# Recognizing a Charged β-Sheet on a DUF302 Protein

A β-sheet surface that mixes charged and nonpolar groups poses a difficult problem: a partner must cover the nonpolar patches without leaving buried charges or backbone amides unpaired. The DUF302 domain-containing protein from Roseateles presents such a site, with glutamate, arginine and lysine side chains beside threonines, valines and a phenylalanine.

Target sequence: MKFRSAFLTALFALSSSAFAATPQYLVLDQSTPNLIDKASAAATLKEITTPQMLKLYSPKKWGFATEVEGGFTASKTCVVTARVMMLPVGVSGKTLVFKAEKKVTTFDALPGATQEQCKELANAKLKEAVQAMVFSLIKS

Starting binder: DEEDEEEIEEIVDYYVERAKKAFKRKNPGHKFDEDTEELVRRIFRKYIRRAFKNDDEFDFYFQ

Predicted structure:
């Protein structure tokens, strides 16, 4: 009777879609949706997960929050702030404690920007913030 | 409290002035006009006020 084997086969199918092989930091994205999409933010956040970072800052103890804010002014100036914070993981292992161990906030404003240029600026400023964060954490 | 709000506004003024200088350096011939300053001030005040609430530090990285 192989009823239990068929059930395990179904679990393998779910496992292939649900599990990543590499450790990952807990991430909370609080960005304004119209400035940066989740796929772009997720791609930028993968830059945090390096072998050096994983060795120095355990994903069991540390996570990250990101926040891109801003928008257009009436004069068509794109204003962007991008922020990344390293935060302790809460006792549940599922939450972040909002008392940052390290944070980086970048800013820019671009006059005469199109919607697409503003989104590109937002992504660039988030990348700058993440890169500065990682550099600061590894060098300290 | 009122001492925190006064200190928050002083720090906001400092960072808005730095943002204005960075903008003028990067965008010669363009004004850091009042609607741009108002939006920047609103965003910075939000972050600085949040830092005070959490007894946390704040840092803005300008280029």
């Amino acid at each position: 009777m192989k009823f239990r084997s068929a059930f395990l086969t179904a679990l393998f199918a779910l496992s292939s879609s649900a599990f990543a092989a590499t450790p990952q930091y807990l991430v909370l994205d609080q960005s304004t949706p119209n400035l940066i999409d989740k796929a772009s933010a997720a791609a930028t956040l993968k830059e945090i997960t390096t072998p050096q970072m994983l060795k120095l800052y355990s994903p069991k103890k540390w996570g990250f929050a990101t926040e891109v804010e801003g928008g257009f002014t009436a004069s068509k100036t794109c204003v962007v702030t991008a922020r990344v914070m390293m935060l302790p993981v809460g006792v549940s292992g599922k939450t972040l404690v909002f008392k940052a161990e390290k944070k980086v906030t970048t800013f820019d404003a671009l006059p005469g920007a199109t919607q697409e240029q503003c989104k590109e600026l937002a992504n660039a400023k988030l990348k700058e913030a993440v890169q500065a964060m990682v550099f600061s954490l590894i060098k300290s | 409290d009122e001492e925190d709000e006064e200190e928050i506004e002083e720090i906001v003024d400092y960072y808005v002035e730095r943002a204005k200088k960075a903008f003028k350096r990067k965008n010669p011939g363009h004004k850091f006009d009042e609607d741009t300053e108002e939006l920047v001030r609103r965003i910075f005040r939000k972050y600085i006020r949040r830092a005070f609430k959490n007894d946390d530090e704040f840092d803005f990285y300008f280029q």

The 63-residue minibinder meets this surface with two helices, their adjoining loops and a short C-terminal strand. All structures and binding effects described here come from computation and have not been tested by experiment. Each trial makes one or two swaps in the baseline, the best design so far. Swapped residues belong to the binder, and their contact partners to the target.

## Trial 1: Asn54→Leu + Asp56→Gln

Asn54, ending the second helix, grazes target Phe98 and Lys99. Asp56, in the following loop, hydrogen-bonds to the Ala100 backbone and forms a salt bridge with Lys103.

The modelled interaction is essentially unchanged. Leu54 only brushes Phe98, while Gln56 keeps the hydrogen bond and rests against Ala100. The lost salt bridge appears dispensable or compensated. The baseline stays.

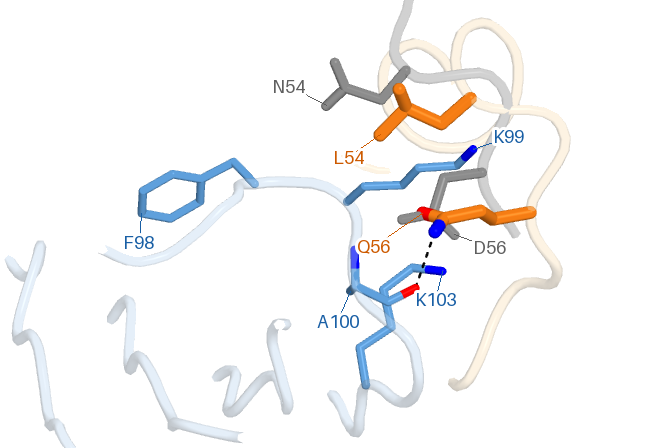
Asn54→Leu and Asp56→Gln beside target Phe98, Lys99, Ala100 and Lys103, with old side chains gray, new ones orange and target residues blue. These views use one predicted model apiece and draw its polar contacts as dashes; the text follows the consensus of the predictions, so the two can differ.

## Trial 2: Val40→Leu + Tyr47→Phe

Both positions lie on the second helix. Val40 contacts target Val79 and Phe107. Tyr47 lies against Glu67, Glu69, Arg83 and Thr105 and hydrogen-bonds to Thr81.

This pair is inferior by the score and is dropped. Phe47 keeps the packing but lacks the hydroxyl to bond with Thr81, and Leu40 loses Val79. Either could matter, since a hydroxyl suits these polar surroundings and leucine may crowd valine's place.

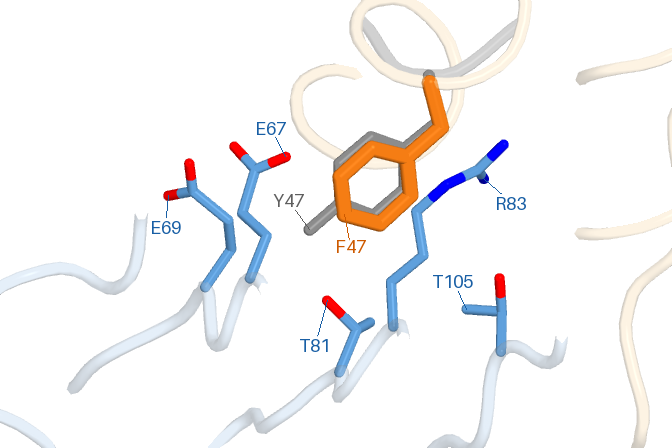
Tyr47→Phe among target Glu67, Glu69, Thr81, Arg83 and Thr105.

## Trial 3: Leu39→Arg + Asp59→Pro

Leu39, on the second helix, covers target Thr73 and Val79. Asp59, just before the binder's strand, makes a backbone hydrogen bond to Thr105.

The modelled interaction gets weaker. Arg39 bonds to the backbone of Gly70 and Phe72 and touches Gly71 and Val79, while Pro59 pairs with the Thr105 backbone. Binder Tyr47 trades its Thr81 bond for one to Glu69. The added hydrogen bonds may not repay the cost of desolvating arginine or stiffening the loop. Neither swap is kept.

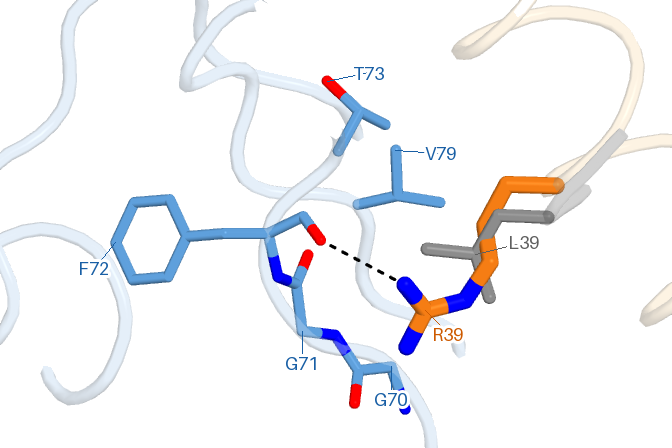
Leu39→Arg near target Gly70, Gly71, Phe72, Thr73 and Val79.

## Trial 4: Tyr61→Ser

Tyr61, on the binder's strand, rests on target Val104 and Thr106 and pairs with Thr105, backbone to backbone.

By the score, the variant is level with the baseline, which remains. Ser61 gives up the packing but preserves the pairing, suggesting that the ring adds little here.

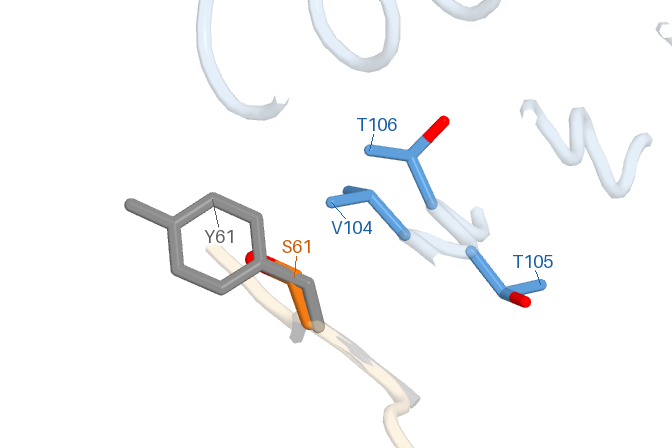
Tyr61→Ser alongside target Val104, Thr105 and Thr106.

## Trial 5: Lys46→Ile + Glu57→Met

Lys46, on the second helix, forms salt bridges with target Glu67 and Glu69. Loop residue Glu57 bonds to Lys103 through its backbone.

A weaker modelled interaction results, and both swaps are discarded. Met57 retains the backbone bond, but Ile46 finds no lasting partner. Leaving two carboxylates without their countercharge is the likelier cause, though the pair does not isolate it.

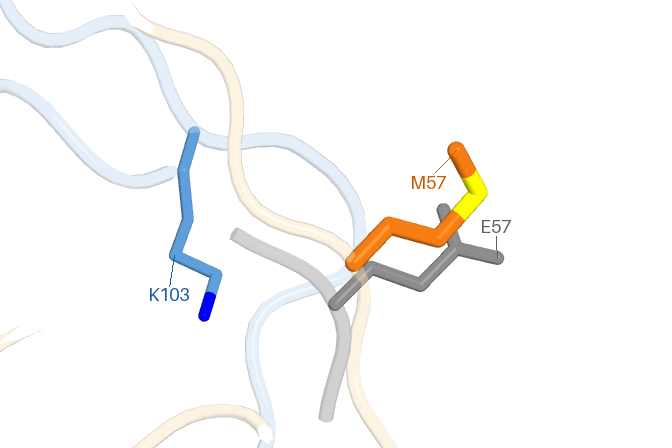
Glu57→Met next to target Lys103.

## Trial 6: Phe23→Met + Phe44→Ser

Phe23, on the first helix, lies against target Ala109 and Pro111. Phe44, on the second, covers Thr81 and Phe107.

The variant is far inferior by the score and is rejected. The model cannot place the binder reliably, so no new contacts can be described. Removing two rings may undermine the nonpolar interface or the binder's own fold.

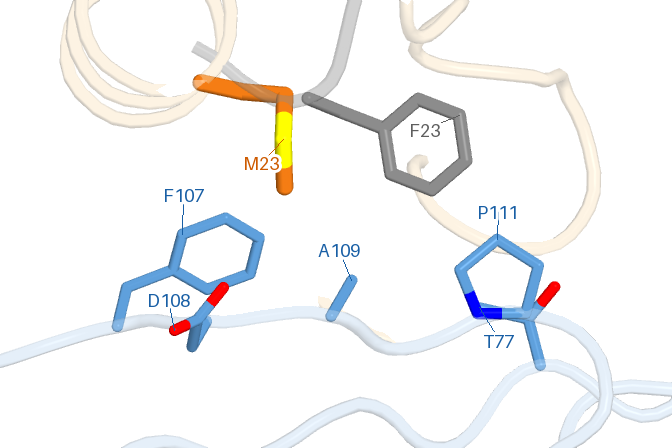
Phe23→Met with target Phe107, Asp108, Ala109 and Pro111.

## Trial 7: Asp35→Gly + Val40→Leu

Asp35, early in the second helix, touches target Thr73 and hydrogen-bonds to the loop at Ala74 and Ser75. Val40 contacts Val79 and Phe107.

The modelled interaction weakens, so the baseline holds. Gly35 loses the hydrogen bonds and may loosen the helix. Leu40 keeps both partners, but binder Phe44 slips off Phe107, as it also does in trial 2. Crowding by leucine is plausible, although unproven.

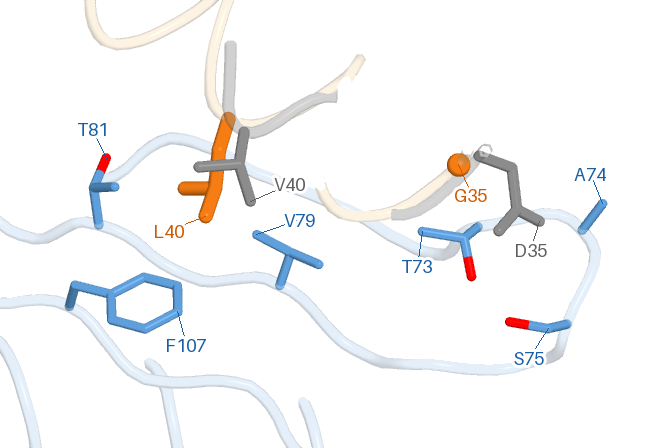
Asp35→Gly and Val40→Leu facing target Thr73, Ala74, Ser75, Val79 and Phe107.

## Trial 8: Ala19→Val + Glu57→Pro

Ala19, on the first helix, sits against target Phe107, and the Glu57 backbone bonds to Lys103.

The pair proves inferior by the score and is set aside. Both contacts survive, while binder Val40 loses Val79. The contacts explain little; a branched residue in the helix or a rigid one in the loop may introduce strain.

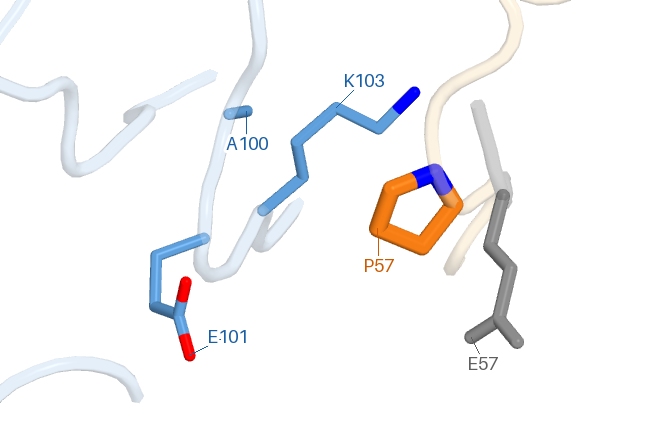
Glu57→Pro near target Ala100, Glu101 and Lys103.

## Trial 9: Glu57→Tyr + Phe60→Arg

Glu57 offers its backbone to target Lys103, and Phe60, on the strand, packs against Thr105.

The modelled interaction holds about steady, and the baseline is retained. Tyr57 keeps the backbone bond, and Arg60 merely skims Lys103. Binder residues 59 and 61 lose their bonds to Thr105, so the contacts do not explain the tie.

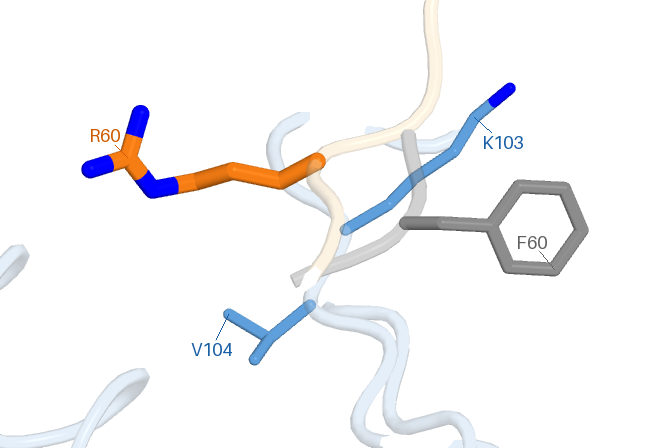
Phe60→Arg near target Lys103 and Val104, with the old binder superimposed on the new pose.

## Trial 10: Arg50→Glu

Arg50, on the second helix, forms a salt bridge with target Glu67 but also lies close to the positive Arg83.

The charge reversal is superior by the score and becomes the baseline. Glu50 forms salt bridges with both Arg83 and Lys103. Replacing a repulsion with two attractions probably outweighs losing the Glu67 bridge and binder Tyr47's bond to Thr81.

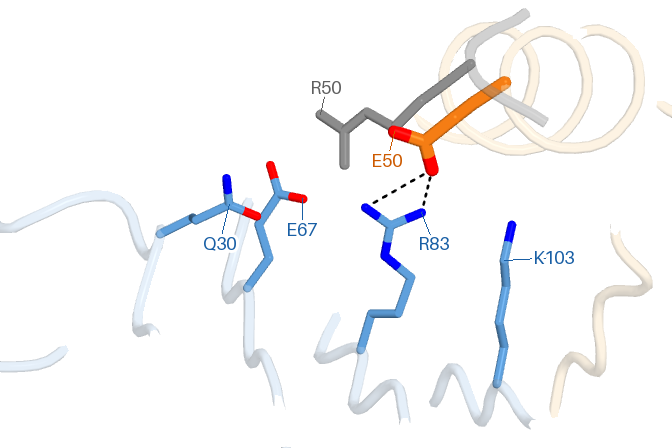
Arg50→Glu among target Glu67, Arg83 and Lys103.

## Trial 11: Phe23→Ile + His30→Ile

Phe23 contacts target Ala109 and Pro111, and His30, in the loop between the helices, also touches Pro111.

The modelled interaction gets much weaker, and neither swap advances. Ile30 still reaches Pro111, but Ile23 leaves it for Phe107, Asp108 and Ala109. Flat rings stack well against proline, which may be what the two isoleucines cannot reproduce.

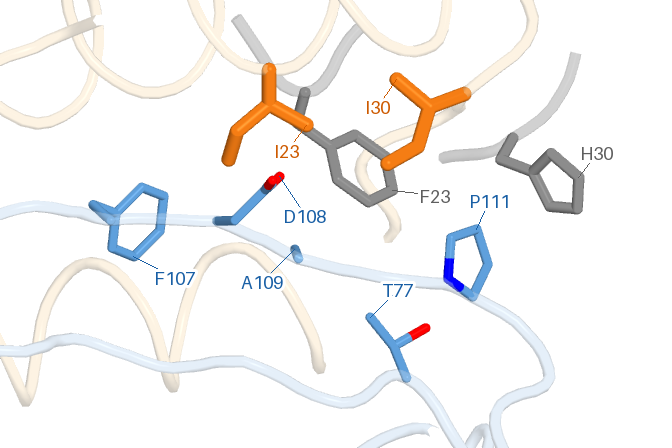
Phe23→Ile and His30→Ile around target Phe107, Asp108, Ala109 and Pro111.

## Trial 12: Phe44→Trp

Phe44 lies over target Thr81 and Phe107.

Tryptophan is inferior by the score and is not adopted. It keeps both partners, but binder Val40 loses Val79 and Tyr61 loses Val104. The double ring may be too bulky for its neighbors to settle.

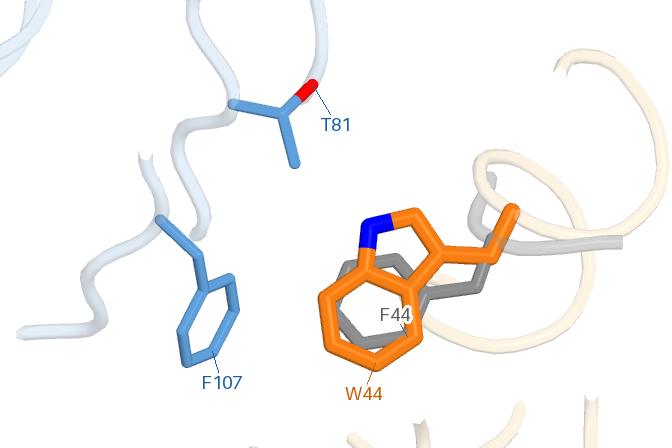
Phe44→Trp against target Thr81 and Phe107.

## Trial 13: Lys46→Leu

Lys46 bridges target Glu67 and Glu69.

With this swap alone, the modelled interaction becomes far weaker, so lysine stays. Leu46 makes no persistent contact, and binder Tyr47 regains Thr81 but leaves Glu67. Together with trial 5, this suggests that the acidic pair needs a positive partner.

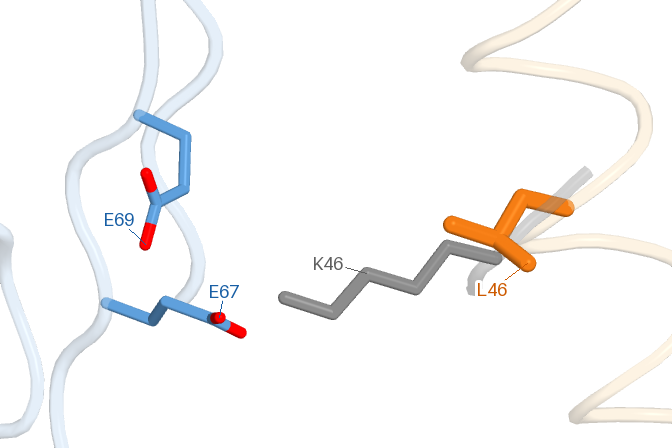
Lys46→Leu opposite target Glu67 and Glu69.

## Trial 14: Phe44→Tyr + Tyr61→Ile

Phe44 covers target Thr81 and Phe107. Tyr61 touches Val104 and pairs with the Thr105 backbone.

The modelled interaction gets stronger, and both swaps enter the baseline. Tyr44 contacts its partners only lightly, while Ile61 packs on Thr105 instead of pairing with it. Binder Tyr47 now hydrogen-bonds to both Glu69 and Thr81, and Phe60 pairs with Lys103 and Thr105. The gain may come from this resettled strand, a conformation isoleucine favors, but neither swap can be credited alone.

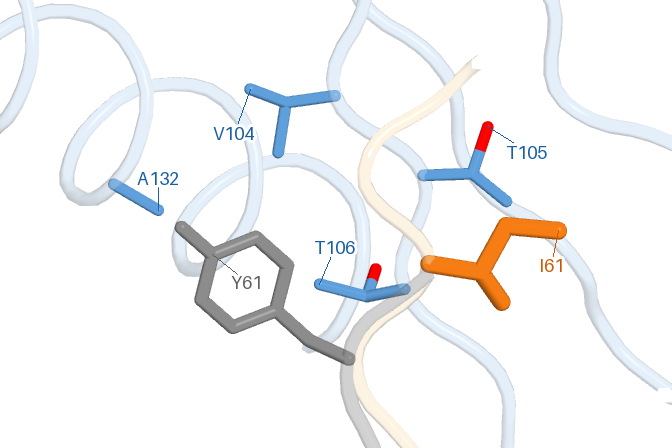
Tyr61→Ile beside target Val104, Thr105, Thr106 and Ala132.

## Trial 15: Asp55→Tyr + Asp59→Phe

Loop residue Asp55 bonds through its backbone to target Lys99. Asp59 now forms a salt bridge with Arg83, hydrogen-bonds to Thr105 and touches Lys103.

Far inferior by the score, this pair is abandoned. Tyr55 has no stable contact. Phe59 packs on Val104 and takes over Phe60's backbone pairing with Lys103 and Thr105. The strand apparently slips, and removing two carboxylates near a basic patch probably adds to the cost.

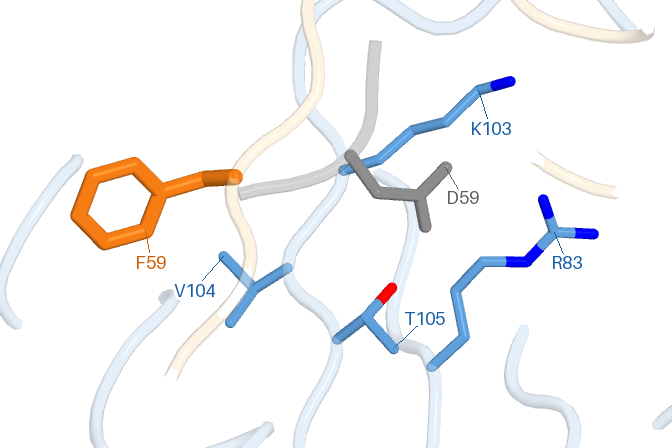
Asp59→Phe with target Arg83, Lys103, Val104 and Thr105.

## Trial 16: Ile43→Met

Ile43, midway along the second helix, packs against target Glu69 and Thr81.

The modelled interaction weakens sharply, leaving the baseline in place. Met43 keeps both partners and reaches Gly70, but binder Asn54, Asp56 and Asp59 lose contacts with Lys99, Ala100 and Lys103, respectively. The longer, flexible side chain may shift the helix and loosen the loop beyond it.

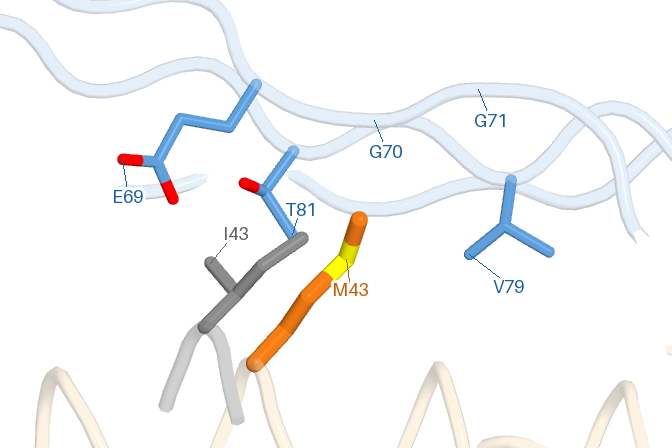
Ile43→Met over target Glu69, Gly70 and Thr81.

## Trial 17: Ile43→Leu + Phe60→Val

Ile43 contacts target Glu69 and Thr81, and Phe60 pairs with the backbone of Lys103 and Thr105.

This combination is superior by the score and is carried forward. Both positions keep their contacts, and binder Tyr47 adds packing on Thr81. So small a change leaves the cause uncertain, but leucine generally favors helices and valine favors strands.

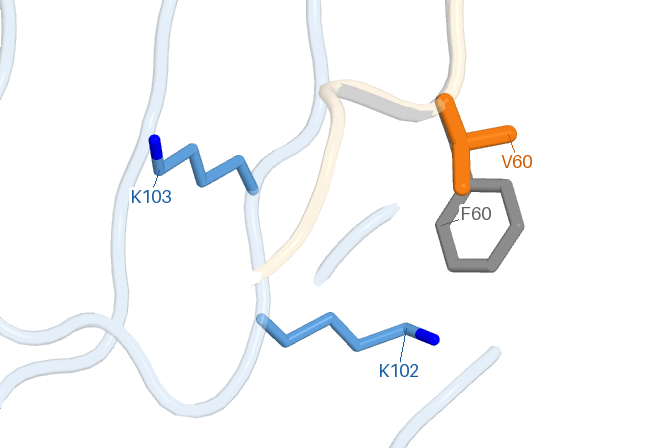
Phe60→Val next to target Lys102 and Lys103.

## What the target asks of a binder

The best design combines Ile43→Leu + Phe44→Tyr + Arg50→Glu + Phe60→Val + Tyr61→Ile. It is far superior to the start by the score, and its interface is predicted with confidence.

Final binder: DEEDEEEIEEIVDYYVERAKKAFKRKNPGHKFDEDTEELVRRLYRKYIREAFKNDDEFDVIFQ

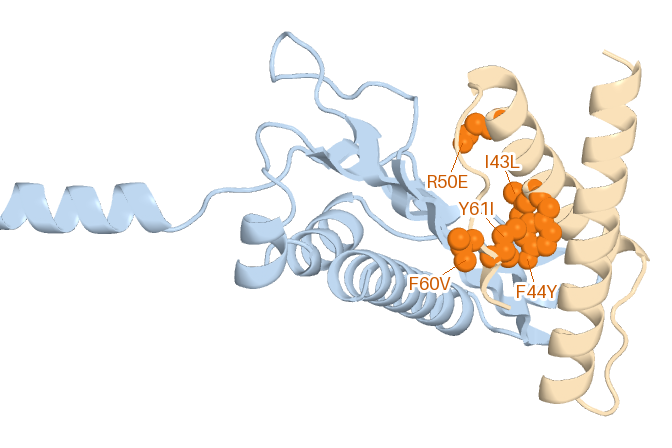
The final complex, with the target pale blue, the binder pale orange and side chains that differ from the start as orange spheres.

The predictions favor charges matched to each patch. Binder Lys46 serves target Glu67 and Glu69, while Glu50 and Asp59 face Arg83 and Lys103. Between these patches, binder Tyr47 supplies both a ring and hydrogen bonds. Single swaps give the clearest support for a positive residue at 46 and a negative one at 50.

For packing, they favor binder Ala19, Val40 and a single aromatic ring at 44 around target Phe107, leucine at 39 over Val79, and leucine at 43 against Glu69 and Thr81. Rings at 23 and 30 suit Pro111, with Asp35 near the neighboring target loop. Along the strand, binder Val60 and Phe62 pair with the target backbone between Lys103 and Phe107, and Ile61 covers Thr105. Most of these preferences rest on paired swaps or modelled contacts and are less certain.

The predictions disfavor a nonpolar residue at binder position 46, methionine at 43 and tryptophan at 44. They also argue against removing the rings at 23 and 30 together, or replacing the acids at 55 and 59 with aromatics.